# Reading a minibinder's interface with a Nudix hydrolase

The target is a Nudix hydrolase domain-containing protein from an Acidobacteriota bacterium. The site combines hydrophobic side chains on its strands and helices with neighbouring loops that carry prolines and charged residues.

Target sequence: MLIDTVNKVDQVTGTIEKAAALDAGVNFRVVHVFVFNDKGELLIQQIPQGKRHAGMWGSSVAGYVYSGESYEQAALRRLRQELGIDTPQRTIHTPMPLILKTTMKEGEADKFIALFTTKTSLSPVPNSAEVAAINWINVDDVEGLAQAGMRQFTPTFLHLIEAIKKQETTP

Starting binder, 65 residues: MFKFFKILRVMYKKDIENEASDEYIEAIARHGLKSPEAKKAFKKLKKKVKHDKKFLKELEEILKE

Backbone model:
């Protein structure tokens, strides 16, 4: 499966096979979605065995943006594939707003990340091939759970939480 | 603790889907909660939802924290 390579300002420069991206040291795009329930709790997922960061918890869904996809299209695809969540797409207003664009080092590469949020009133249906477990948490508990050693969170998830905290204090 | 997540929760609880709420969320995400852009977008949101006083009270209480 092909993904886009990008320059330092998130403009497409080429394509690469998804499996080769980290070793090639090229910049690429990923998407994350935070899914909330009616109580305002965040859905977290556990990474299955056999994957990078196996056993760690992270965003409700995450994945590479494929060549030919927008960030939003990739987010909608991952919601369906990982959790069975189908969120309508709109041109002006969406139930899935983009709340953060940020970058993170991934070895030699700059990983460009778009973070969306959405709400569901339904029970997610996790795809057992991609998701080891799910849980609903209060997002305020993330730092305490990590510090107590009660739950290990992926570096990307912690980066996103910190970036949102930073947005609250930036004039 | 996280004002931005509290704001999102109130918006999702009210099931608000309008241009002004999207603009406010985007302004916070791009420029920060205390930015001139976020403040301008909030004023626009207040005008759009002026008759939902409970919703406005919840948002204003979060911002005062």

No binder here has been made or tested, and all structures and binding effects are predictions. Each mutant is built from, and compared with, the best design so far, called the parent sequence. All mutations are in the binder.

## Mutant 1

Q: What happens when F2N and L33E change two loop residues?

A: Predicted affinity rises sharply. Binder Phe2 lies against the target's Ile161 and Lys165; Asn2 keeps the Lys165 contact and hydrogen-bonds to Glu168. Binder Leu33 only grazes the target, and Glu33 makes no lasting contact. Polar side chains may suit these edge positions, though neither mutation can be credited alone. Both enter the parent sequence.

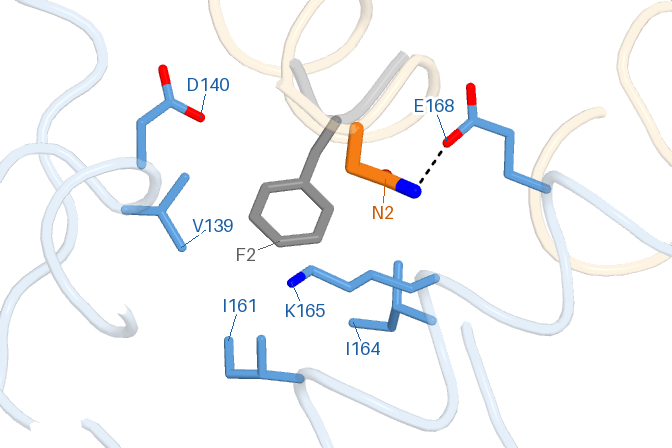
F2N near target Ile161, Lys165 and Glu168, with the old side chain gray, the new one orange and target residues blue. Dashes in these pictures mark polar contacts in a single prediction; the text follows the consensus of the predictions, so the two can differ.

## Mutant 2

Q: How does I25V, in helix 2, compare?

A: It ranks lower. Both side chains rest on the target's Pro97. Valine is one carbon smaller and may cover the proline ring less fully. Ile25 stays.

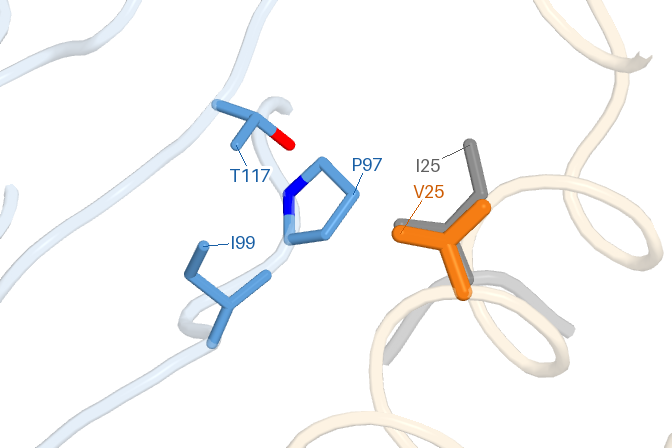
I25V beside target Pro97, Ile99 and Thr117.

## Mutant 3

Q: What do L8V and K13R do in helix 1?

A: The pair comes out behind in the prediction and is dropped. Val8 touches the target's Phe36, as Leu8 does. Binder Lys13 lies along target Lys39, whereas Arg13 only brushes it and Asp38. That looser fit may be the cost, but the mutations are not separated.

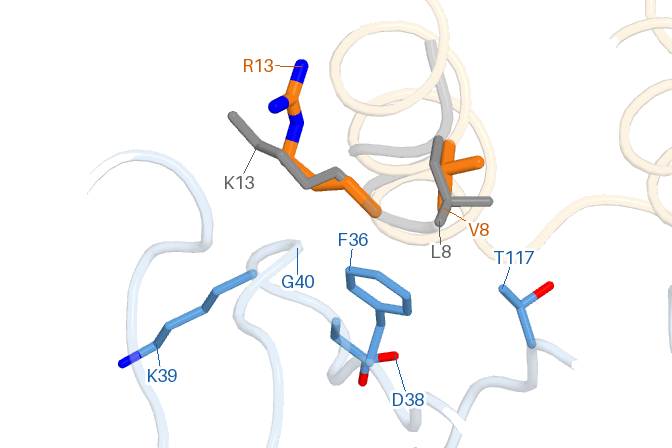
L8V and K13R with target Phe36, Asp38 and Lys39.

## Mutant 4

Q: What follows from D15W, in the loop after helix 1?

A: Predicted affinity decreases. Binder Asp15 forms a salt bridge with the target's Lys119, while sitting near the like-charged Asp38. Tryptophan still touches Lys119 but cannot pair with its charge. The bridge appears to be worth more than relief from the repulsion, and Asp15 stays.

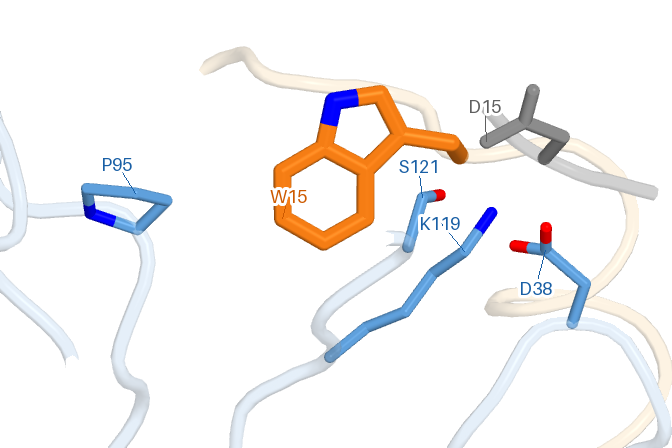
D15W near target Asp38 and Lys119.

## Mutant 5

Q: How does Y12E affect helix 1's contact with the target?

A: The mutant ranks far lower, with no reliable placement on the target. Binder Tyr12 nestles against target Phe36, Thr118 and Lys119, hydrogen-bonds to Thr117 and has a backbone hydrogen bond with Lys119. Glutamate probably fails to replace the ring's surface and brings a charge into a sheltered spot. Tyr12 stays.

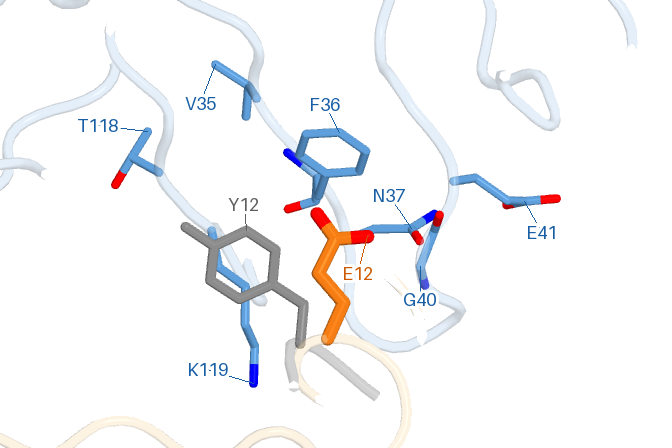
Y12E laid onto the parent's pose, near target Phe36, Thr118 and Lys119.

## Mutant 6

Q: What is the effect of L8K with R9H, both in helix 1?

A: Predicted affinity falls steeply, and the binder's position becomes uncertain. In the parent, Leu8 meets the target's Phe36, while Arg9 touches Gly40, hydrogen-bonds to Asn138 and forms a salt bridge with Asp140. Lysine puts charge at a hydrophobic contact, and histidine is shorter than arginine and mostly neutral. Either could be responsible; neither is kept.

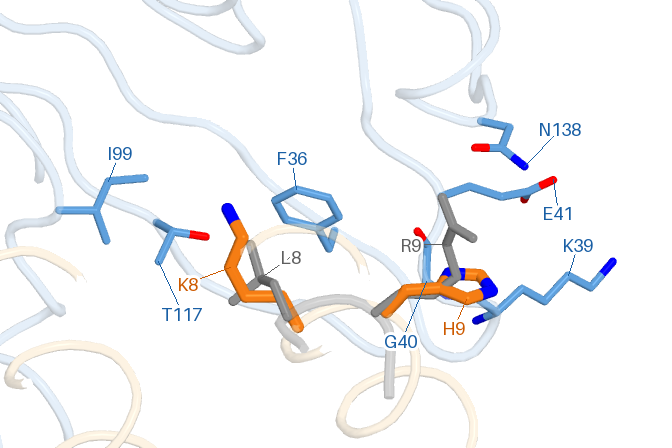
L8K and R9H laid onto the parent's pose, near target Phe36, Gly40 and Asn138.

## Mutant 7

Q: What does A29G do in helix 2?

A: The modelled interface improves greatly. Binder Ala29 presses against the target's Ile99 and has a backbone hydrogen bond with Gln167. Gly29 loses that bond and hardly touches Ile99, but neighbouring Arg30 gains a backbone-to-backbone hydrogen bond with Ile99. Glycine usually destabilizes helices, yet removing the methyl group here seems to let the two backbones meet. A29G joins the parent sequence.

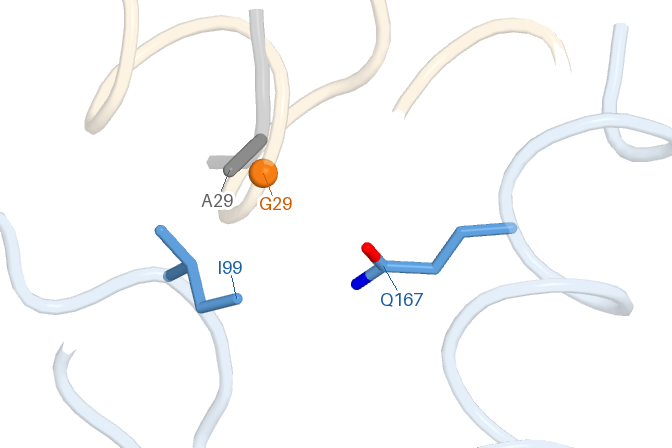
A29G beside target Ile99 and Gln167.

## Mutant 8

Q: How do the helix 1 mutations Y12Q and K13N fare?

A: They come out far behind in the prediction and are discarded. Gln12 still reaches target Phe36 and Lys119 but loses Thr118 and the hydrogen bond to Thr117. Asn13 leaves Lys39 and just grazes Asp38. Binder Arg9 also loses its bonds to Asn138 and Asp140, suggesting that the disturbance spreads along the helix.

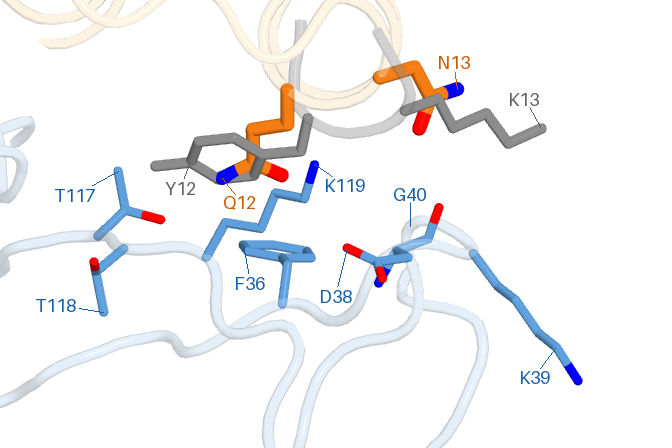
Y12Q and K13N with target Phe36, Lys39, Thr117 and Lys119.

## Mutant 9

Q: What happens with Y12W in helix 1 and G29E in helix 2?

A: Predicted affinity decreases substantially. Trp12 extends to the target's Pro97 but lacks the hydrogen bond to Thr117. Glu29 touches Pro97 and bonds to the Leu98 backbone. The binder shifts, gaining backbone bonds at its N-terminus while Phe4 loses target Ile164 and Phe5 loses Ile161. Added bulk at either position may displace it. The parent sequence stands.

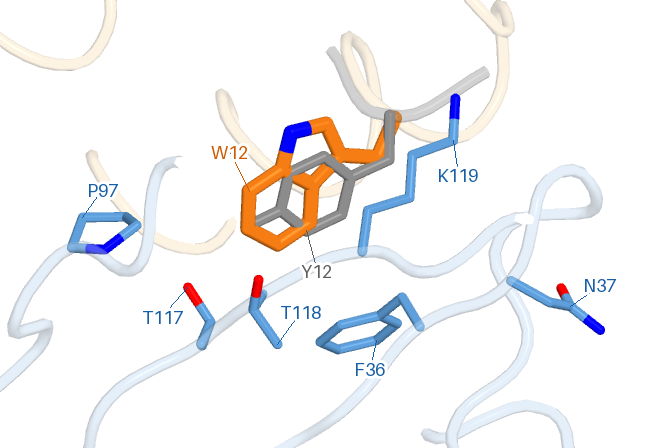
Y12W among target Phe36, Pro97, Thr117 and Lys119.

## Mutant 10

Q: Where does Y12L rank when combined with R30Y, in helix 2?

A: Far lower than the parent, which is retained. Leu12 touches the target's Phe36 and Lys119 but makes none of tyrosine's hydrogen bonds. Tyr30 preserves the backbone bond with Ile99 and trades contact with Leu98 for Leu100. The losses look heavier at position 12, although R30Y may contribute.

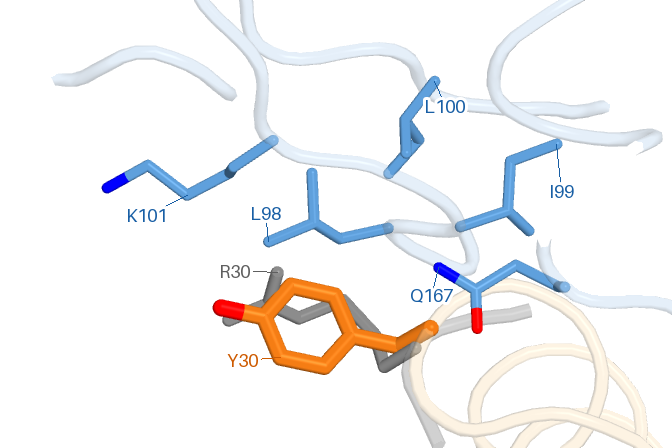
R30Y alongside target Leu98, Ile99, Leu100 and Lys101.

## Mutant 11

Q: What do E17T, in the loop, and D22N, in helix 2, change?

A: Predicted affinity increases. Binder Glu17 has no steady partner in the parent, whereas Thr17 touches the target's Lys119 and makes a backbone hydrogen bond with His93. Asn22 stays against Pro97 and exchanges aspartate's salt bridge with Arg90 for a hydrogen bond to the Pro95 backbone. Its amide can donate to a carbonyl, which a carboxylate cannot. Either mutation may explain the gain, and both are carried forward.

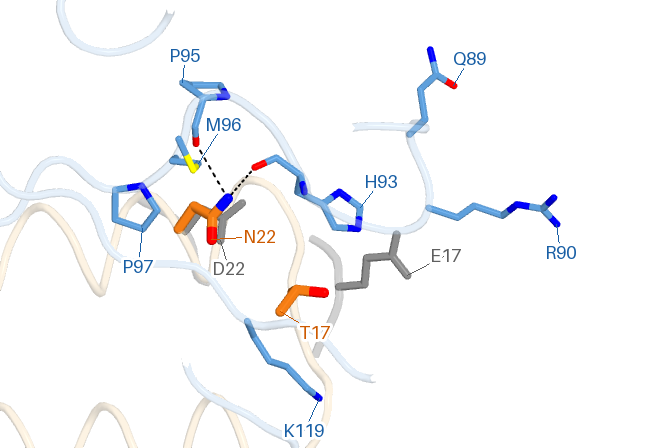
E17T and D22N near target Arg90, His93, Pro95 and Lys119.

## Mutant 12

Q: How does F5M play out in helix 1?

A: The modelled interface deteriorates. Binder Phe5 sits among the target's Phe36, Val139, Ile161 and Ile164, and methionine misses Ile161. A broad, rigid ring probably fills this hydrophobic hollow better than a flexible chain. Binder Asn2 gains a bond to the Ile164 backbone, but that does not compensate. Phe5 stays.

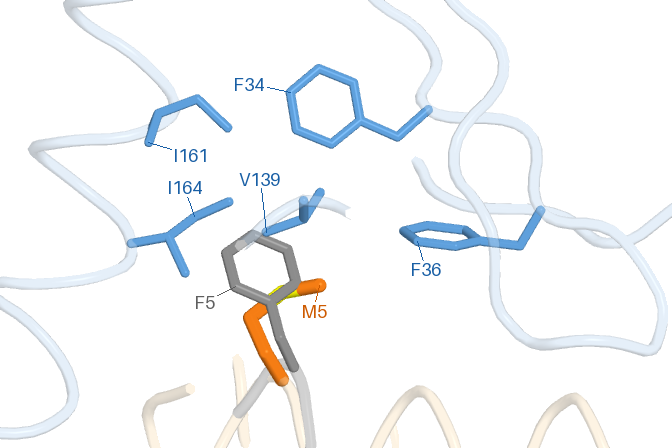
F5M among target Phe36, Val139, Ile161 and Ile164.

## Mutant 13

Q: What results from pairing L8V with T17V?

A: Predicted affinity is essentially unchanged, so the parent remains. Val8 still meets the target's Phe36. Val17 keeps the Lys119 contact and the backbone bond with His93, and now leans on His93 too, so threonine's hydroxyl seems dispensable. This also casts suspicion on K13R in mutant 3, unless T17V is masking a cost of L8V.

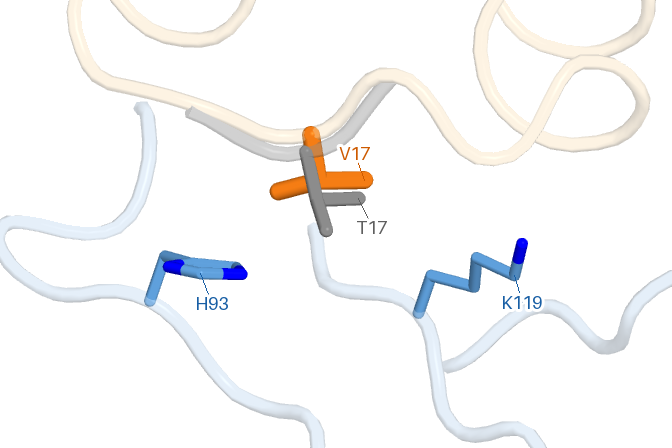
T17V with target His93 and Lys119.

## Mutant 14

Q: How does helix 1 respond to F4E and Y12F?

A: The modelled interface deteriorates badly. Binder Phe4 covers the target's Ile99 and Ile164, a hydrophobic surface that Glu4 fails to hold. Phe12 keeps tyrosine's ring contacts but has no hydroxyl for Thr117. The binder moves, pulling Phe5 from target Ile161 and Leu8 from Phe36. Both mutations plausibly contribute, and neither is adopted.

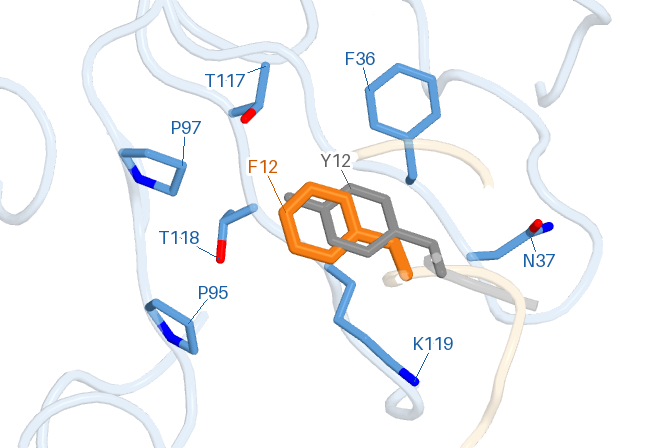
Y12F near target Phe36, Thr117, Thr118 and Lys119.

## Mutant 15

Q: What do N22Q and E26D do in helix 2?

A: Together they rank much lower and are set aside. The longer Gln22 bonds to the target's Arg90, abandoning Pro95 and Pro97. The shorter Asp26 keeps its bond to the Leu98 backbone but no longer lies against Pro97 and Leu98. Binder Arg30 loses its backbone bond with Ile99. Side-chain length at one or both positions appears to govern how this helix sits.

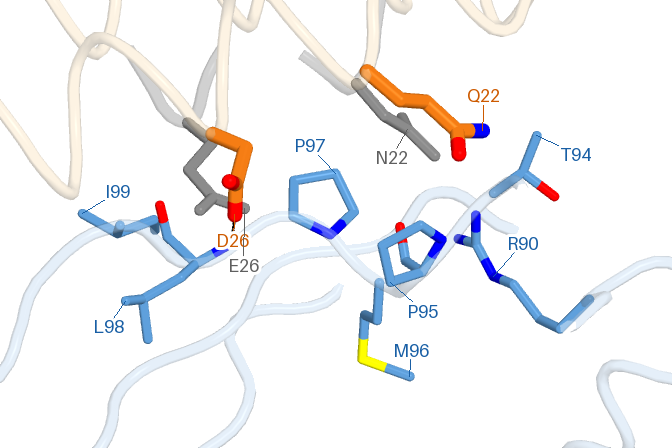
N22Q and E26D along target Arg90, Pro95, Pro97 and Leu98.

## Mutant 16

Q: What happens when Y12L is joined by E26R?

A: Predicted affinity falls a long way, and no dependable binding arrangement emerges. Leucine removes the binder's ring and hydroxyl beside target Thr117. Arginine reverses the charge at position 26 and is ill suited to accepting a hydrogen bond from the Leu98 backbone. Y12L also appears in mutant 10, so the cost of E26R itself is unclear. The parent is unchanged.

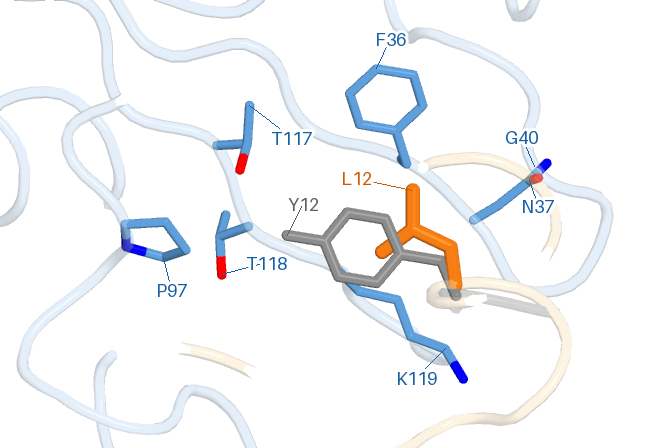
Y12L laid onto the parent's pose, near target Phe36, Thr117 and Lys119.

## Mutant 17

Q: How does Y12F fare with K13R?

A: This mutant comes out well behind in the prediction and is not kept. Phe12 loses the target's Thr117, and Arg13 leaves Lys39. In helix 2, binder Glu26 loses Pro97 and its bond to the Leu98 backbone. Read with mutant 14, this suggests that the tyrosine hydroxyl matters, although Y12F is never tried alone.

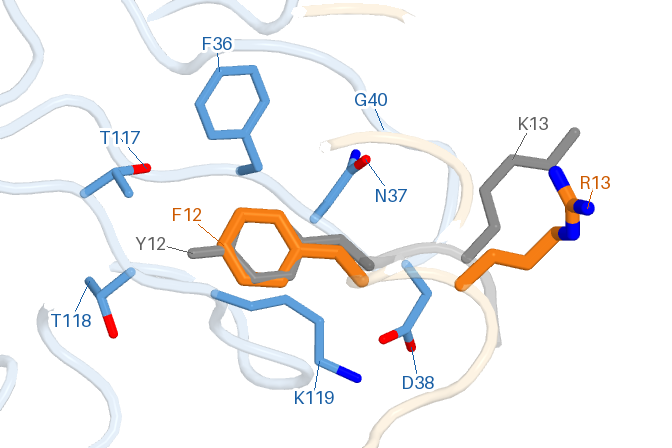
Y12F and K13R near target Phe36, Asp38, Thr117 and Lys119.

## Mutant 18

Q: What comes of F4W in helix 1 and E33Y in the loop after helix 2?

A: Predicted affinity decreases markedly. Trp4 retains the target's Ile99 and Ile164, and both new rings reach Glu168. However, binder Asn22 and Glu26 lose their bonds to the Pro95 and Leu98 backbones. Extra bulk at this end may unseat helix 2. Neither mutation is retained.

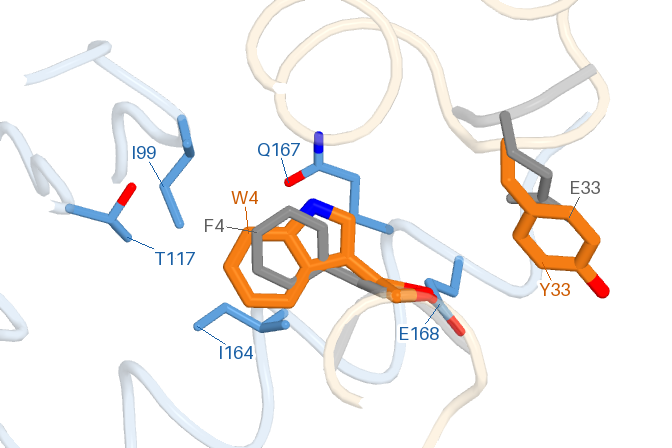
F4W and E33Y beside target Ile99, Ile164 and Glu168.

## Mutant 19

Q: What is the effect of N18F, in the loop, with E26Q?

A: The mutant ranks about level with the parent, which stays in place. Phe18, like Asn18, merely skims the target's His93. Gln26 reproduces glutamate's contacts with Pro97 and Leu98, including the hydrogen bond. Length and hydrogen bonding therefore seem more important than charge at position 26.

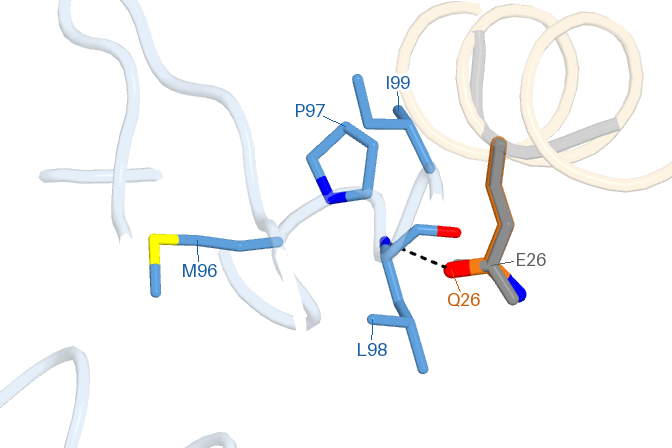
E26Q beside target Pro97 and Leu98.

## What the target wants from a binder

The best design is mutant 11, carrying F2N, E17T, D22N, A29G and L33E. It ranks far higher than the start, and its interface is predicted with confidence.

Final sequence: MNKFFKILRVMYKKDITNEASNEYIEAIGRHGEKSPEAKKAFKKLKKKVKHDKKFLKELEEILKE

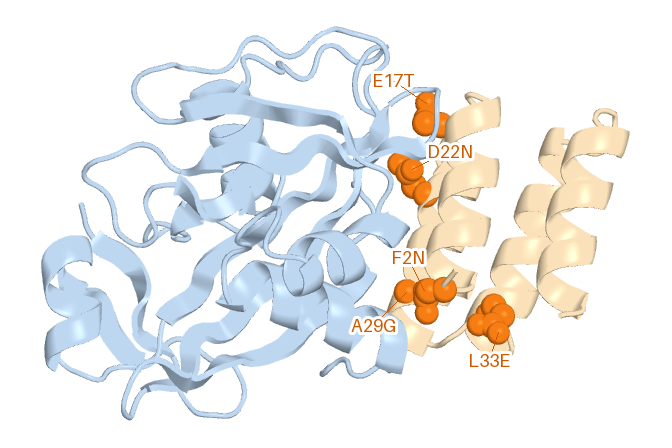
The final complex, with the target pale blue, the binder pale orange and side chains that differ from the start as orange spheres.

On helix 1, the predictions favor Phe4 over the target's Ile99 and Ile164, Phe5 in the hollow beside Phe36 and Val139, and an aliphatic residue at position 8. Tyr12 offers both a ring for Phe36 and a hydroxyl for Thr117; every mutant replacing it ranks far lower, though most carry a second mutation. Around this core, the favored binder keeps Arg9 paired with target Asp140, Lys13 along Lys39 and Asp15 paired with Lys119.

On helix 2, the predictions favor following the target's backbone from Pro95 to Ile99. That means Asn22 bonding to Pro95, Ile25 covering Pro97, glutamate or glutamine at 26 reaching Leu98, and glycine at 29, apparently making room for Arg30's backbone to meet Ile99. Binder positions 2 and 33 do well with polar residues, while 17 and 18 appear more tolerant.

The predictions argue against putting charge into the hydrophobic core, shrinking Phe5 or Ile25, and removing Asp15's salt bridge. They also caution against the paired mutations that add bulk at binder positions 4, 12, 29 and 33 or alter length at 22 and 26, since new contacts there come with losses across the interface.